User: The target is an HTH luxR-type domain-containing protein from Pseudomonas, possibly shown as one domain only: MYTASPTLLQPKTLPAKPHGYADTPHIPPKLSAKEQQILKWCAIGKSSWEIGRILNCSEAGVNYHFCNIRRKFGVSSRWLALVKALEMGIIHLEREAELHLSAGQKTR
The binder is a nanobody, numbered sequentially along its chain: QVQLVETGGGLVQPGGSLRLSCTASGFTISNYLMTWYRQAPGKQRELVAVIMLDGNSTNYTDSVRGRFTISRDNTKNMVYLQMNSLKPEDTAVYYCNVPTLKSWGQGTQVTVSS

Here is the predicted structure of the unmutated complex.
């Protein structure tokens, strides 16, 4: 059945909404400064325990903030929330910001 | 310009393995969170795997956890998805993606014959 699929010949279909979103908000969720910090460390690869050590709060406190973050994005996983936050520009990673500027501009 | 090209798809028997590759050009992947998505016929695209900036921290959707492994090779500017113990429900077009850049490739077809 699947030999040269229509996707190869006619790639007109844009990506559909990512699966796992109940309803995509048309207004980006507002994240507190703490929530943004937590997501930035998550994007680097830090666990809730590590984030708690970095931000001087408990692992349980970090998990509570992830619960609020998931609720604000309407998703069941912190990884989906992180991906949405990056796509919507709600959080900016300094390494990505530097590279984004370099990729579009001449370096000195 | 930013470009992502997926390769490595094909037809495989249940229980088989495939390794997908994503070649990036126009940017350096080392400083970006990278993902794989898949889209089965008639379904919406779904997040499959994510690899964090540290290159070691990963996460997966439950249906592939323990069978799929995302990895990256920053020196080759490539991202991989090793897919083991493949099942018919894994049949889909697989895409790599950079959420920050909203960049998508053309995808590569994976078909697991029943």
């Amino acid at each position: 059945m699947y030999t040269a699929s229509p996707t190869l010949l006619q790639p007109k279909t844009l990506p559909a909404k990512p699966h796992g979103y109940a309803d995509t908000p048309h207004i980006p969720p507002k994240l507190s400064a703490k929530e943004q910090q937590i997501l930035k460390w998550c994007a680097i690869g830090k666990s809730s325990w590590e984030i708690g050590r970095i931000l001087n709060c408990s692992e349980a406190g970090v998990n509570y903030h992830f619960c609020n973050i998931r609720r604000k994005f309407g998703v069941s996983s912190r990884w989906l929330a992180l991906v949405k936050a990056l796509e919507m520009g709600i959080i900016h990673l300094e390494r990505e910001a530097e590279l984004h500027l370099s990729a579009g501009q001449k370096t000195r | 310009q930013v470009q992502l090209v997926e390769t490595g798809g094909g037809l495989v028997q249940p229980g088989g393995s495939l390794r997908l590759s994503c070649t990036a050009s126009g940017f350096t992947i080392s400083n970006y969170l990278m993902t794989w998505y898949r889209q089965a016929p008639g379904k919406q695209r779904e997040l499959v795997a994510v690899i964090m900036l540290d290159g070691n921290s990963t996460n997966y959707t439950d249906s592939v956890r323990g069978r799929f492994t995302i990895s990256r090779d920053n020196t080759k500017n490539m991202v991989y998805l090793q897919m083991n113990s493949l099942k018919p429900e894994d049949t889909a077009v697989y895409y790599c993606n950079v959420p920050t850049l909203k960049s998508w490739g053309q995808g590569t077809q994976v078909t697991v014959s029943s």
How does this starting design sit on the target?

Model: In the model, all three binder loops and one framework residue touch the target. In CDR1, Asn31 meets the target's Arg95, Tyr32 meets Glu96, and Leu33 nestles against Leu82 and Leu86. In CDR2, Met52 covers Ala43, Gly45, Trp79 and Leu82. Leu53 and Asp54 form backbone-to-backbone hydrogen bonds with Ala43 and Ile44, Ser57 hydrogen-bonds to Gly45's backbone, and Asn59 hydrogen-bonds to Trp79. In CDR3, Pro99 touches Val83 and Thr100 hydrogen-bonds to Glu96. Framework Leu47 rests on Leu80. The structures and the binding outcomes discussed here are all computed estimates; none has been measured.

User: The first round makes two CDR1 replacements, Tyr32Phe and Leu33Arg. Relative to the working design, would they be expected to raise or lower predicted binding?

Model: Lower it, most likely, and by a lot, so the starting design remains the working design. Tyr32 had met the target's Glu96, and Leu33 its Leu82 and Leu86. The variant's pose is too uncertain to read new contacts from. One plausible reason is that Arg33 brings a charge to a greasy patch, but the pair was tested together, so the blame can't be divided.

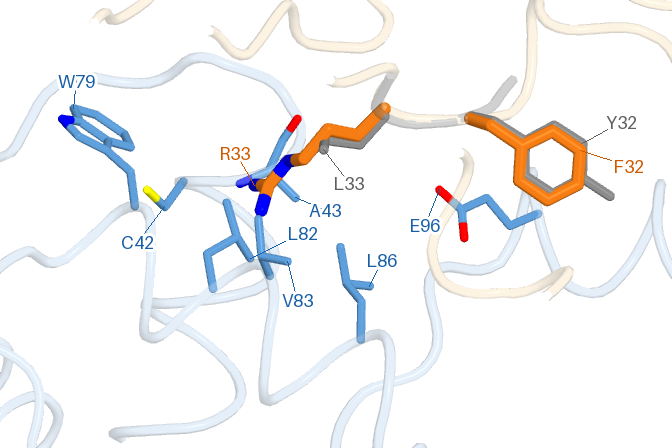
Close-up of Tyr32Phe and Leu33Arg near the target's Leu82, Leu86 and Glu96, with the old side chains gray, the new ones orange and the target's residues blue. Only one of the repeated predictions is pictured each time, with dashes for its possible hydrogen bonds; the description keeps to bonds found in a majority of the models.

User: Next come Thr28Ile in CDR1 and Asn59Leu in CDR2. I was wondering whether you might tell me if this pair is predicted to make a weaker binder.

Model: Yes, a much weaker binder is predicted, and neither replacement is kept. Residue 28 has no steady target contact before or after. Asn59 had a hydrogen bond to the target's Trp79; Leu59 still touches that ring, but its side chain cannot hydrogen-bond. That loss may matter. The pose also shifts, with Pro99 reaching Glu87 while Thr100 leaves Glu96.

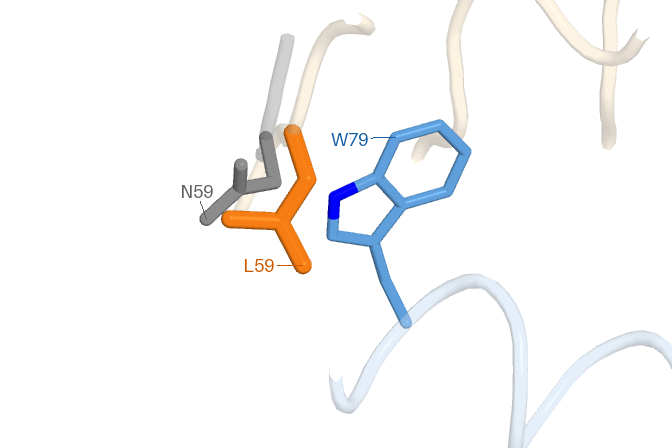
Close-up of Asn59Leu beside the target's Trp79.

User: Asp54Gln and Ser57Phe both fall in CDR2. Is this variant predicted to lose affinity for the target?

Model: Yes, much affinity is predicted to be lost, and the working design stands. Asp54 had paired backbone to backbone with the target's Ile44, while Ser57 had hydrogen-bonded to Gly45's backbone. No reliable pose shows what replaces those contacts. Phe57 is bulky and has no side-chain hydrogen-bonding group, which probably suits the spot by Gly45 poorly, though Gln54 could share the blame.

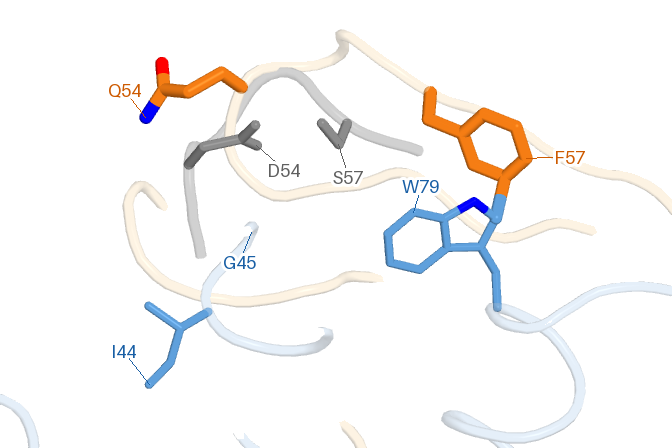
Close-up of Asp54Gln and Ser57Phe near the target's Ile44, Gly45 and Trp79.

User: Now Leu33Phe in CDR1 with Pro99Met in CDR3. Could they cost the binder some of its predicted grip?

Model: Yes, the modelled grip loosens greatly, so both are dropped. Yet the replaced residues keep their neighbours: Phe33 touches the target's Ala43, Leu82 and Leu86, and Met99 touches Val83 and Leu86. Elsewhere the pose shifts. Tyr32 leaves Glu96, and Met52 leaves Gly45 and Leu82, while Asn59 gains a hydrogen bond to Ser77. Contacts are both won and lost, and they don't clearly explain so large a drop.

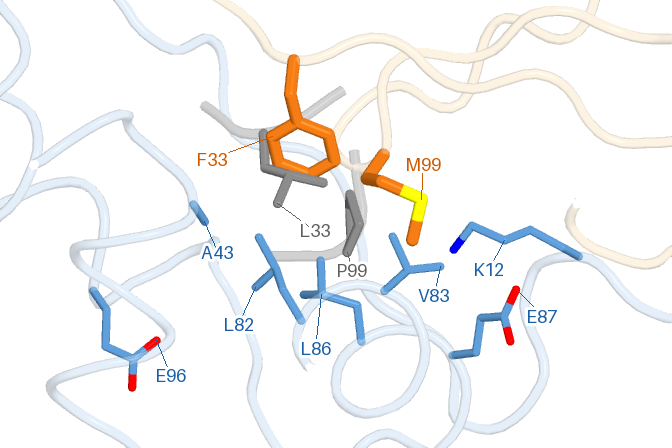
Close-up of Leu33Phe and Pro99Met near the target's Ala43, Leu82, Val83 and Leu86.

User: The next round combines Tyr32Pro in CDR1 with Ser57Glu in CDR2. Does predicted binding rise?

Model: No, it is predicted to fall sharply, and the working design is unchanged. Tyr32 had sat against the target's Glu96, and Ser57 had held Gly45's backbone through a hydrogen bond. The new pose can't be trusted in detail. Pro32 removes an aromatic side chain and Glu57 adds size and charge; either could hurt, and this round doesn't separate them.

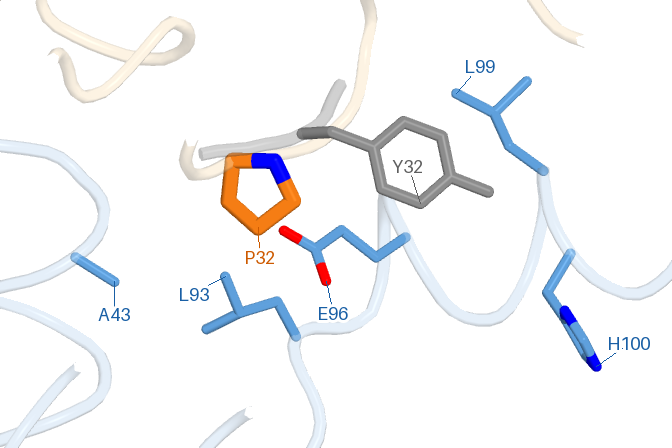
Close-up of Tyr32Pro near the target's Ala43, Leu93 and Glu96.

User: Leu33Arg returns, this time with Asn59Leu. Is the binder predicted to bind the target better with these two?

Model: No, far worse by prediction, so neither is adopted. Leu33 had contacted the target's Leu82 and Leu86, and Asn59 had hydrogen-bonded to Trp79. With no dependable pose, their replacements' contacts are unknown. A charge among leucines and a lost polar group are both reasonable suspects. Each replacement has now appeared in two losing pairs, but never alone.

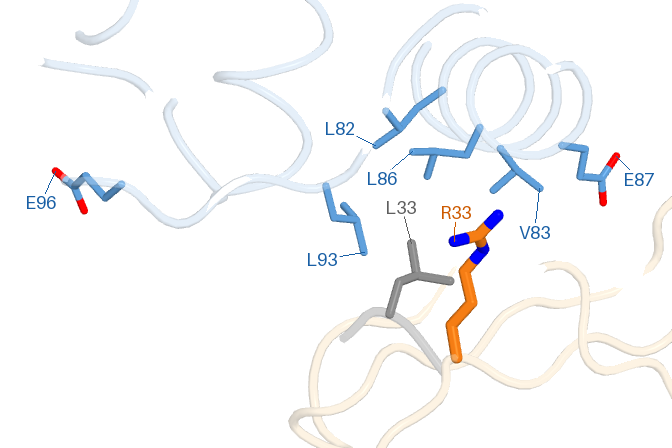
Close-up of Leu33Arg near the target's Leu82, Val83, Leu86 and Glu87.

User: What about Asn31Tyr in CDR1 with Thr100Leu in CDR3? Would the pair be expected to raise or lower predicted binding?

Model: Lower it, most likely, and strongly; the working design stays put. Residue 31 moves from the target's Arg95 to Glu98. Thr100 had a hydrogen bond to Glu96, whereas Leu100 only grazes Leu86. Leucine's side chain can't make that bond, which may contribute. The pose shifts as well, and Tyr32 loses Glu96, so the drop can't be pinned on one residue.

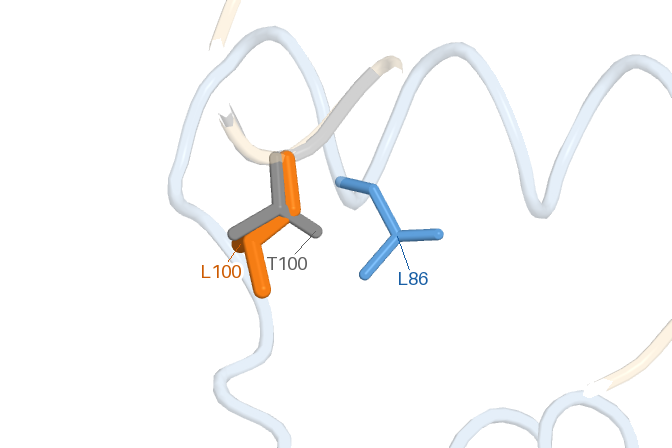
Close-up of Thr100Leu near the target's Leu86, with the old binder laid onto the new pose.

User: Asp54His in CDR2 and Pro99Glu in CDR3 are next. Are they predicted to make this a weaker binder of the target?

Model: Yes, much weaker, according to the predictions, and both are set aside. Asp54 had its backbone pairing with the target's Ile44, and Pro99 touched Val83. The variant's contacts can't be read with confidence. Glu99 would put a charge where a nonpolar residue had met a nonpolar partner, a likely handicap, but His54 changes at the same time.

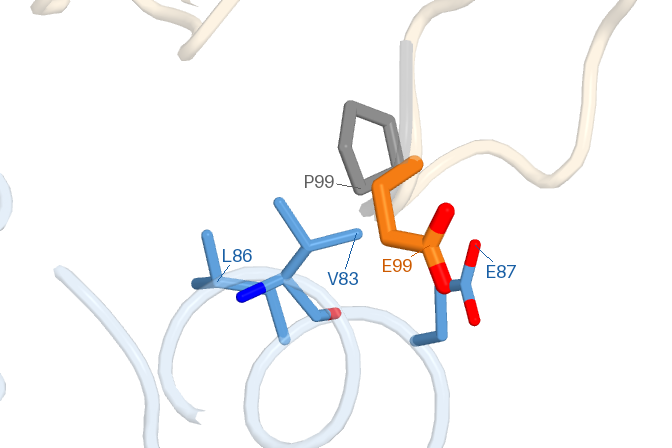
Close-up of Pro99Glu near the target's Val83, Leu86 and Glu87.

User: Take Gly26Pro and Leu33Phe, both in CDR1. Is this variant predicted to lose affinity?

Model: Yes, a large loss is predicted, and the working design holds. Gly26 had no steady contact with the target, while Leu33 met Leu82 and Leu86. No trustworthy pose emerges. Proline is much more rigid than glycine, so Pro26 may disturb the loop's shape, but Phe33 was also present in an earlier losing pair.

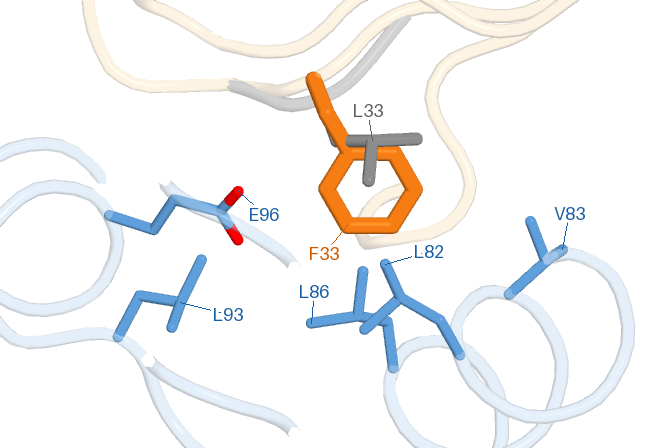
Close-up of Leu33Phe near the target's Leu82, Val83, Leu86 and Leu93.

User: Leu53Ile is a single replacement in CDR2. Could it cost the binder some of its predicted grip?

Model: No, the grip is predicted to tighten, and Ile53 enters the working design. The backbone hydrogen bond with the target's Ala43 survives. The side chain moves from Leu93 to Ala43 and Ile44, a nonpolar match that probably helps. In the shifted pose, Lys102 also hydrogen-bonds to Glu87's backbone. Because this replacement was made alone, the predicted gain belongs to it, whichever contact matters most.

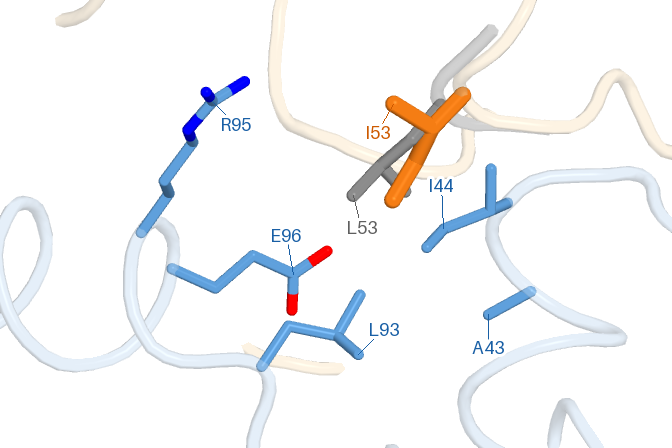
Close-up of Leu53Ile near the target's Ala43, Ile44 and Leu93.

User: With Ile53 in place, the next round pairs Asn31Ser with Ile53Ala. Does predicted binding rise?

Model: No, it is expected to fall a long way, so Asn31 and Ile53 stay. Asn31 currently has no steady target contact, and Ser31 only brushes Glu96. Ala53 loses its predecessor's backbone bond to Ala43 and its contacts with Ala43 and Ile44. Neighbours slip too: Asp54 loses its backbone pairing with Ile44. Alanine's smaller side chain may leave too little to hold this edge, though Ser31 can't be excluded.

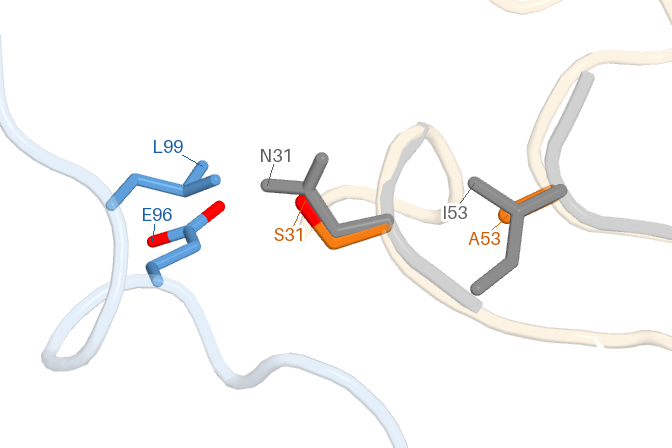
Close-up of Asn31Ser and Ile53Ala near the target's Glu96 and Leu99, with the old binder laid onto the new pose.

User: Asp54Asn comes alone. Is the binder predicted to bind better with it?

Model: No, about the same by prediction, so Asp54 is retained. Asn54 keeps the backbone pairing with the target's Ile44, and its side chain adds hydrogen bonds to the backbones of Ile44 and Gly45. Meanwhile, Lys102 loses its bond to Glu87's backbone. The gain and loss may offset each other. At least here, the negative charge seems dispensable.

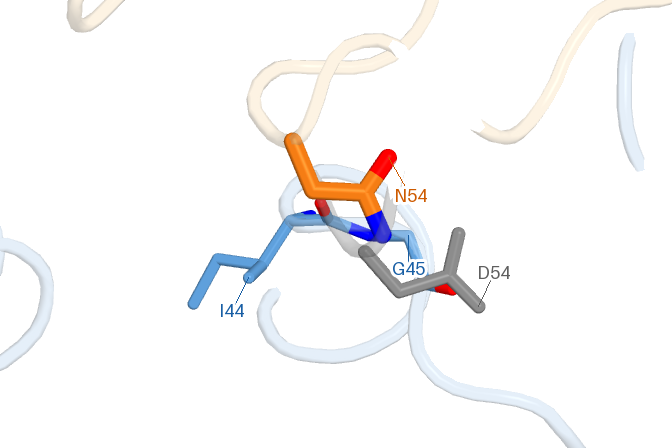
Close-up of Asp54Asn near the target's Ile44 and Gly45.

User: Next, Thr28Glu in CDR1 and Ser57Tyr in CDR2. Would they be expected to raise or lower predicted binding?

Model: The prediction is a drop, and by a wide margin; the working design is untouched. Residue 28 again lacks steady contact in either form. Tyr57 still touches the target's Gly45 but loses serine's hydrogen bond to its backbone. Ile53 gains Leu93, while Asp54 loses its packing against Ile44 and Lys102 loses Glu87. Tyrosine's bulk may be what disturbs this tight region.

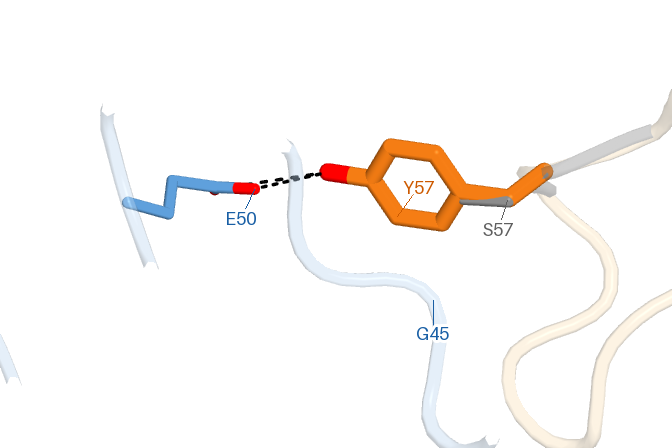
Close-up of Ser57Tyr near the target's Gly45 and Glu50, with the old binder laid onto the new pose.

User: Would Phe27Tyr and Leu33Gln, both in CDR1, be predicted to make this a weaker binder?

Model: Yes, a far weaker one is predicted, and neither is kept. Phe27 had no steady target contact. Leu33 now touches the target's Ala43, Leu82 and Leu86, but the variant's pose is too unsure to show what Gln33 does. A polar side chain in that nonpolar setting is a likely problem, with Tyr27's share unknown.

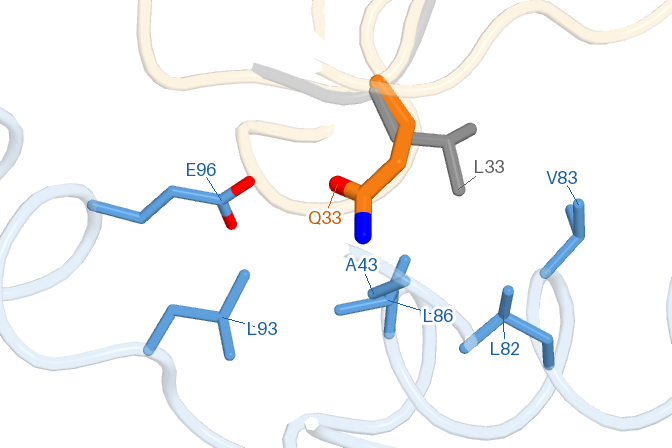
Close-up of Leu33Gln near the target's Ala43, Leu82, Val83 and Leu86.

User: This round joins Asn56Asp in CDR2 to Thr100Glu in CDR3. Is the variant predicted to lose affinity?

Model: No, it is predicted to gain affinity, and both replacements join the working design. Residue 56 has no steady target contact before or after. Thr100 had by now been touching only Leu86; Glu100 keeps that contact, adds His92, and hydrogen-bonds to Leu93's backbone. Those additions seem to favor Glu100, even though Lys102 loses its bond to Glu87. Still, the pair was never split, so Asp56 may contribute.

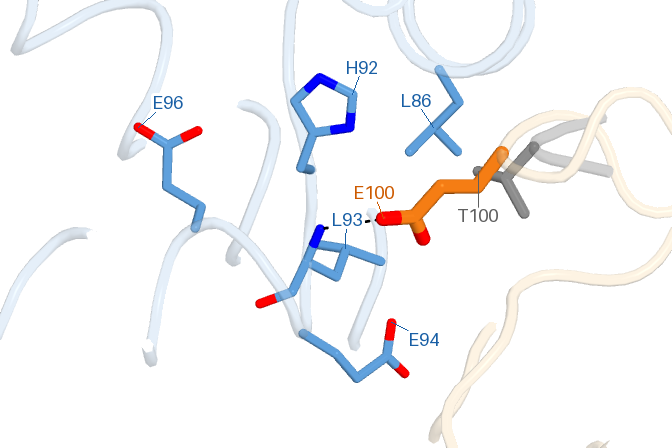
Close-up of Thr100Glu near the target's Leu86, His92 and Leu93.

User: Now Ile29Val in CDR1 and Met52Ser in CDR2. Could they cost the binder some predicted grip?

Model: No, the predicted grip tightens, and both are taken up. Residue 29 has no steady contact in either form. Met52 had covered the target's Ala43, Gly45 and Leu82, whereas Ser52 makes only light contact with Cys42, Ala43, Ile44 and Gly45. Ser57 gains Trp79 as the pose shifts. Smaller Ser52 may let its neighbours settle closer, but the contacts don't firmly explain the gain, and credit stays shared.

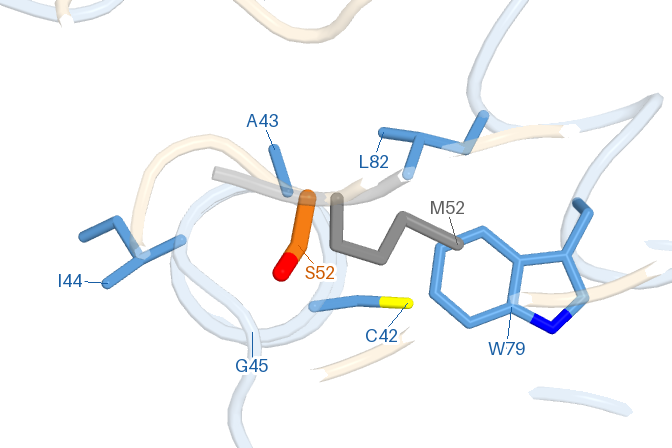
Close-up of Met52Ser near the target's Ala43, Gly45, Trp79 and Leu82.

User: Ile53Pro and Asp54Lys are neighbours in CDR2. Does predicted binding rise with them?

Model: No, a steep fall is predicted, and Ile53 and Asp54 remain. Both backbone pairings, with the target's Ala43 and Ile44, disappear. Pro53 merely skims Leu93. Lys54 gains a salt bridge with Glu96, but Ser57 loses its contacts with Gly45's backbone and Trp79. Proline lacks the backbone N-H of other residues, which may help explain the lost pairing; the new salt bridge doesn't appear to compensate.

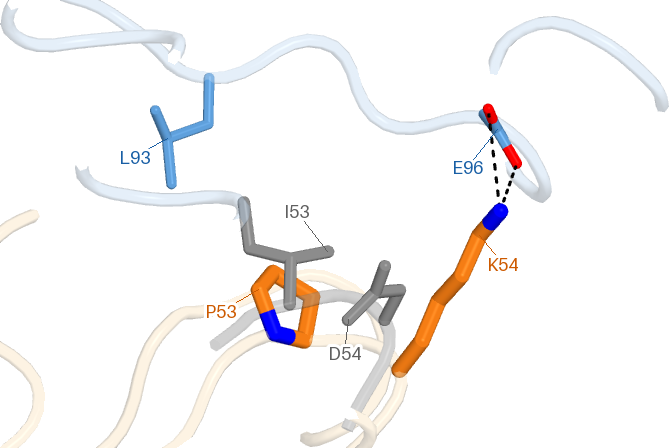
Close-up of Ile53Pro and Asp54Lys near the target's Leu93 and Glu96, with the old binder laid onto the new pose.

User: And Leu33Ile with Ser52Trp? Is the binder predicted to bind better?

Model: No, much worse by prediction, so Leu33 and Ser52 are kept. Ile33 swaps the target's Ala43, Leu82 and Leu86 for Leu93, and Trp52 lies against Trp79 and Leu82. The whole pose is different. Trp52's size may force that change, but Ile33 could also play a part.

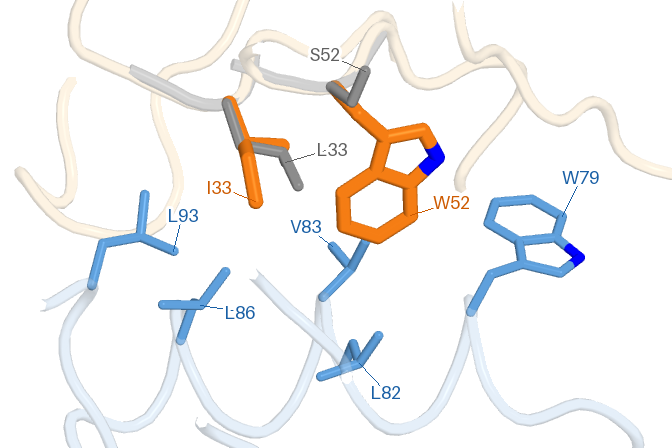
Close-up of Leu33Ile and Ser52Trp near the target's Trp79, Leu82, Leu86 and Leu93, with the old binder laid onto the new pose.

User: Where does that leave the working design?

Model: The overall best carries Ile29Val, Met52Ser, Leu53Ile, Asn56Asp and Thr100Glu, and is predicted to bind far better than the start. Its sequence is: QVQLVETGGGLVQPGGSLRLSCTASGFTVSNYLMTWYRQAPGKQRELVAVISIDGDSTNYTDSVRGRFTISRDNTKNMVYLQMNSLKPEDTAVYYCNVPELKSWGQGTQVTVSS

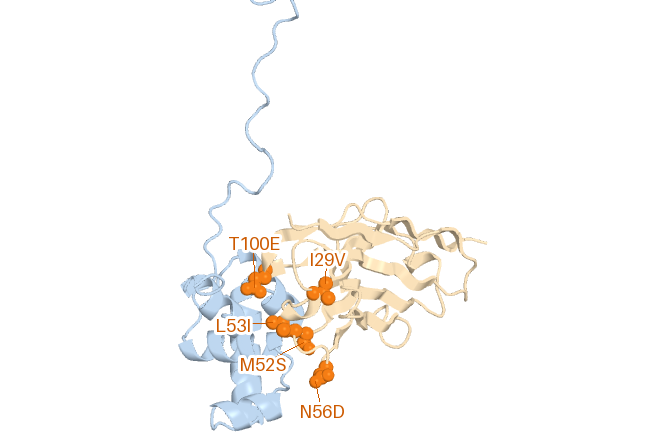
The whole final complex, with the target pale blue, the binder pale orange and the side chains that differ from the start shown as orange spheres.

User: So what does this target want from a binder?

Model: The predictions favor a nonpolar centre framed by backbone pairing and a few well-placed polar groups. At 33, keep leucine against the target's Ala43, Leu82 and Leu86: Arg, Gln, Phe and Ile all appear in losing pairs, though none was tried alone. At 53, isoleucine is the clearest predicted gain; it holds Ala43's backbone and touches Ala43, Ile44 and Leu93. Avoid Ala or Pro there, with the caution that each had a partner.

At 54, Asp and Asn look interchangeable while the pairing with Ile44 holds; Gln, His and Lys fared badly in pairs. At 57, small, polar serine fits beside Gly45 and Trp79, and the larger Phe, Glu and Tyr all sat in losing pairs. At 59, asparagine against Trp79 looks safer than leucine. At 52, serine appears in a winning pair and bulky tryptophan in a losing one.

At 100, glutamate is favored: in the final model it touches Leu86, hydrogen-bonds to His92 and Leu93's backbone, and forms a salt bridge with Arg95. Its gain came alongside Asn56Asp, so some doubt remains. Pro99, beside Val83, is best left alone, since Met and Glu both came in losing pairs. The same caution covers Tyr32, now against Arg95, and Asn31, whose backbone hydrogen-bonds to Arg95. Above all, more contacts don't guarantee a better prediction, so a new side chain should also preserve the pose around it.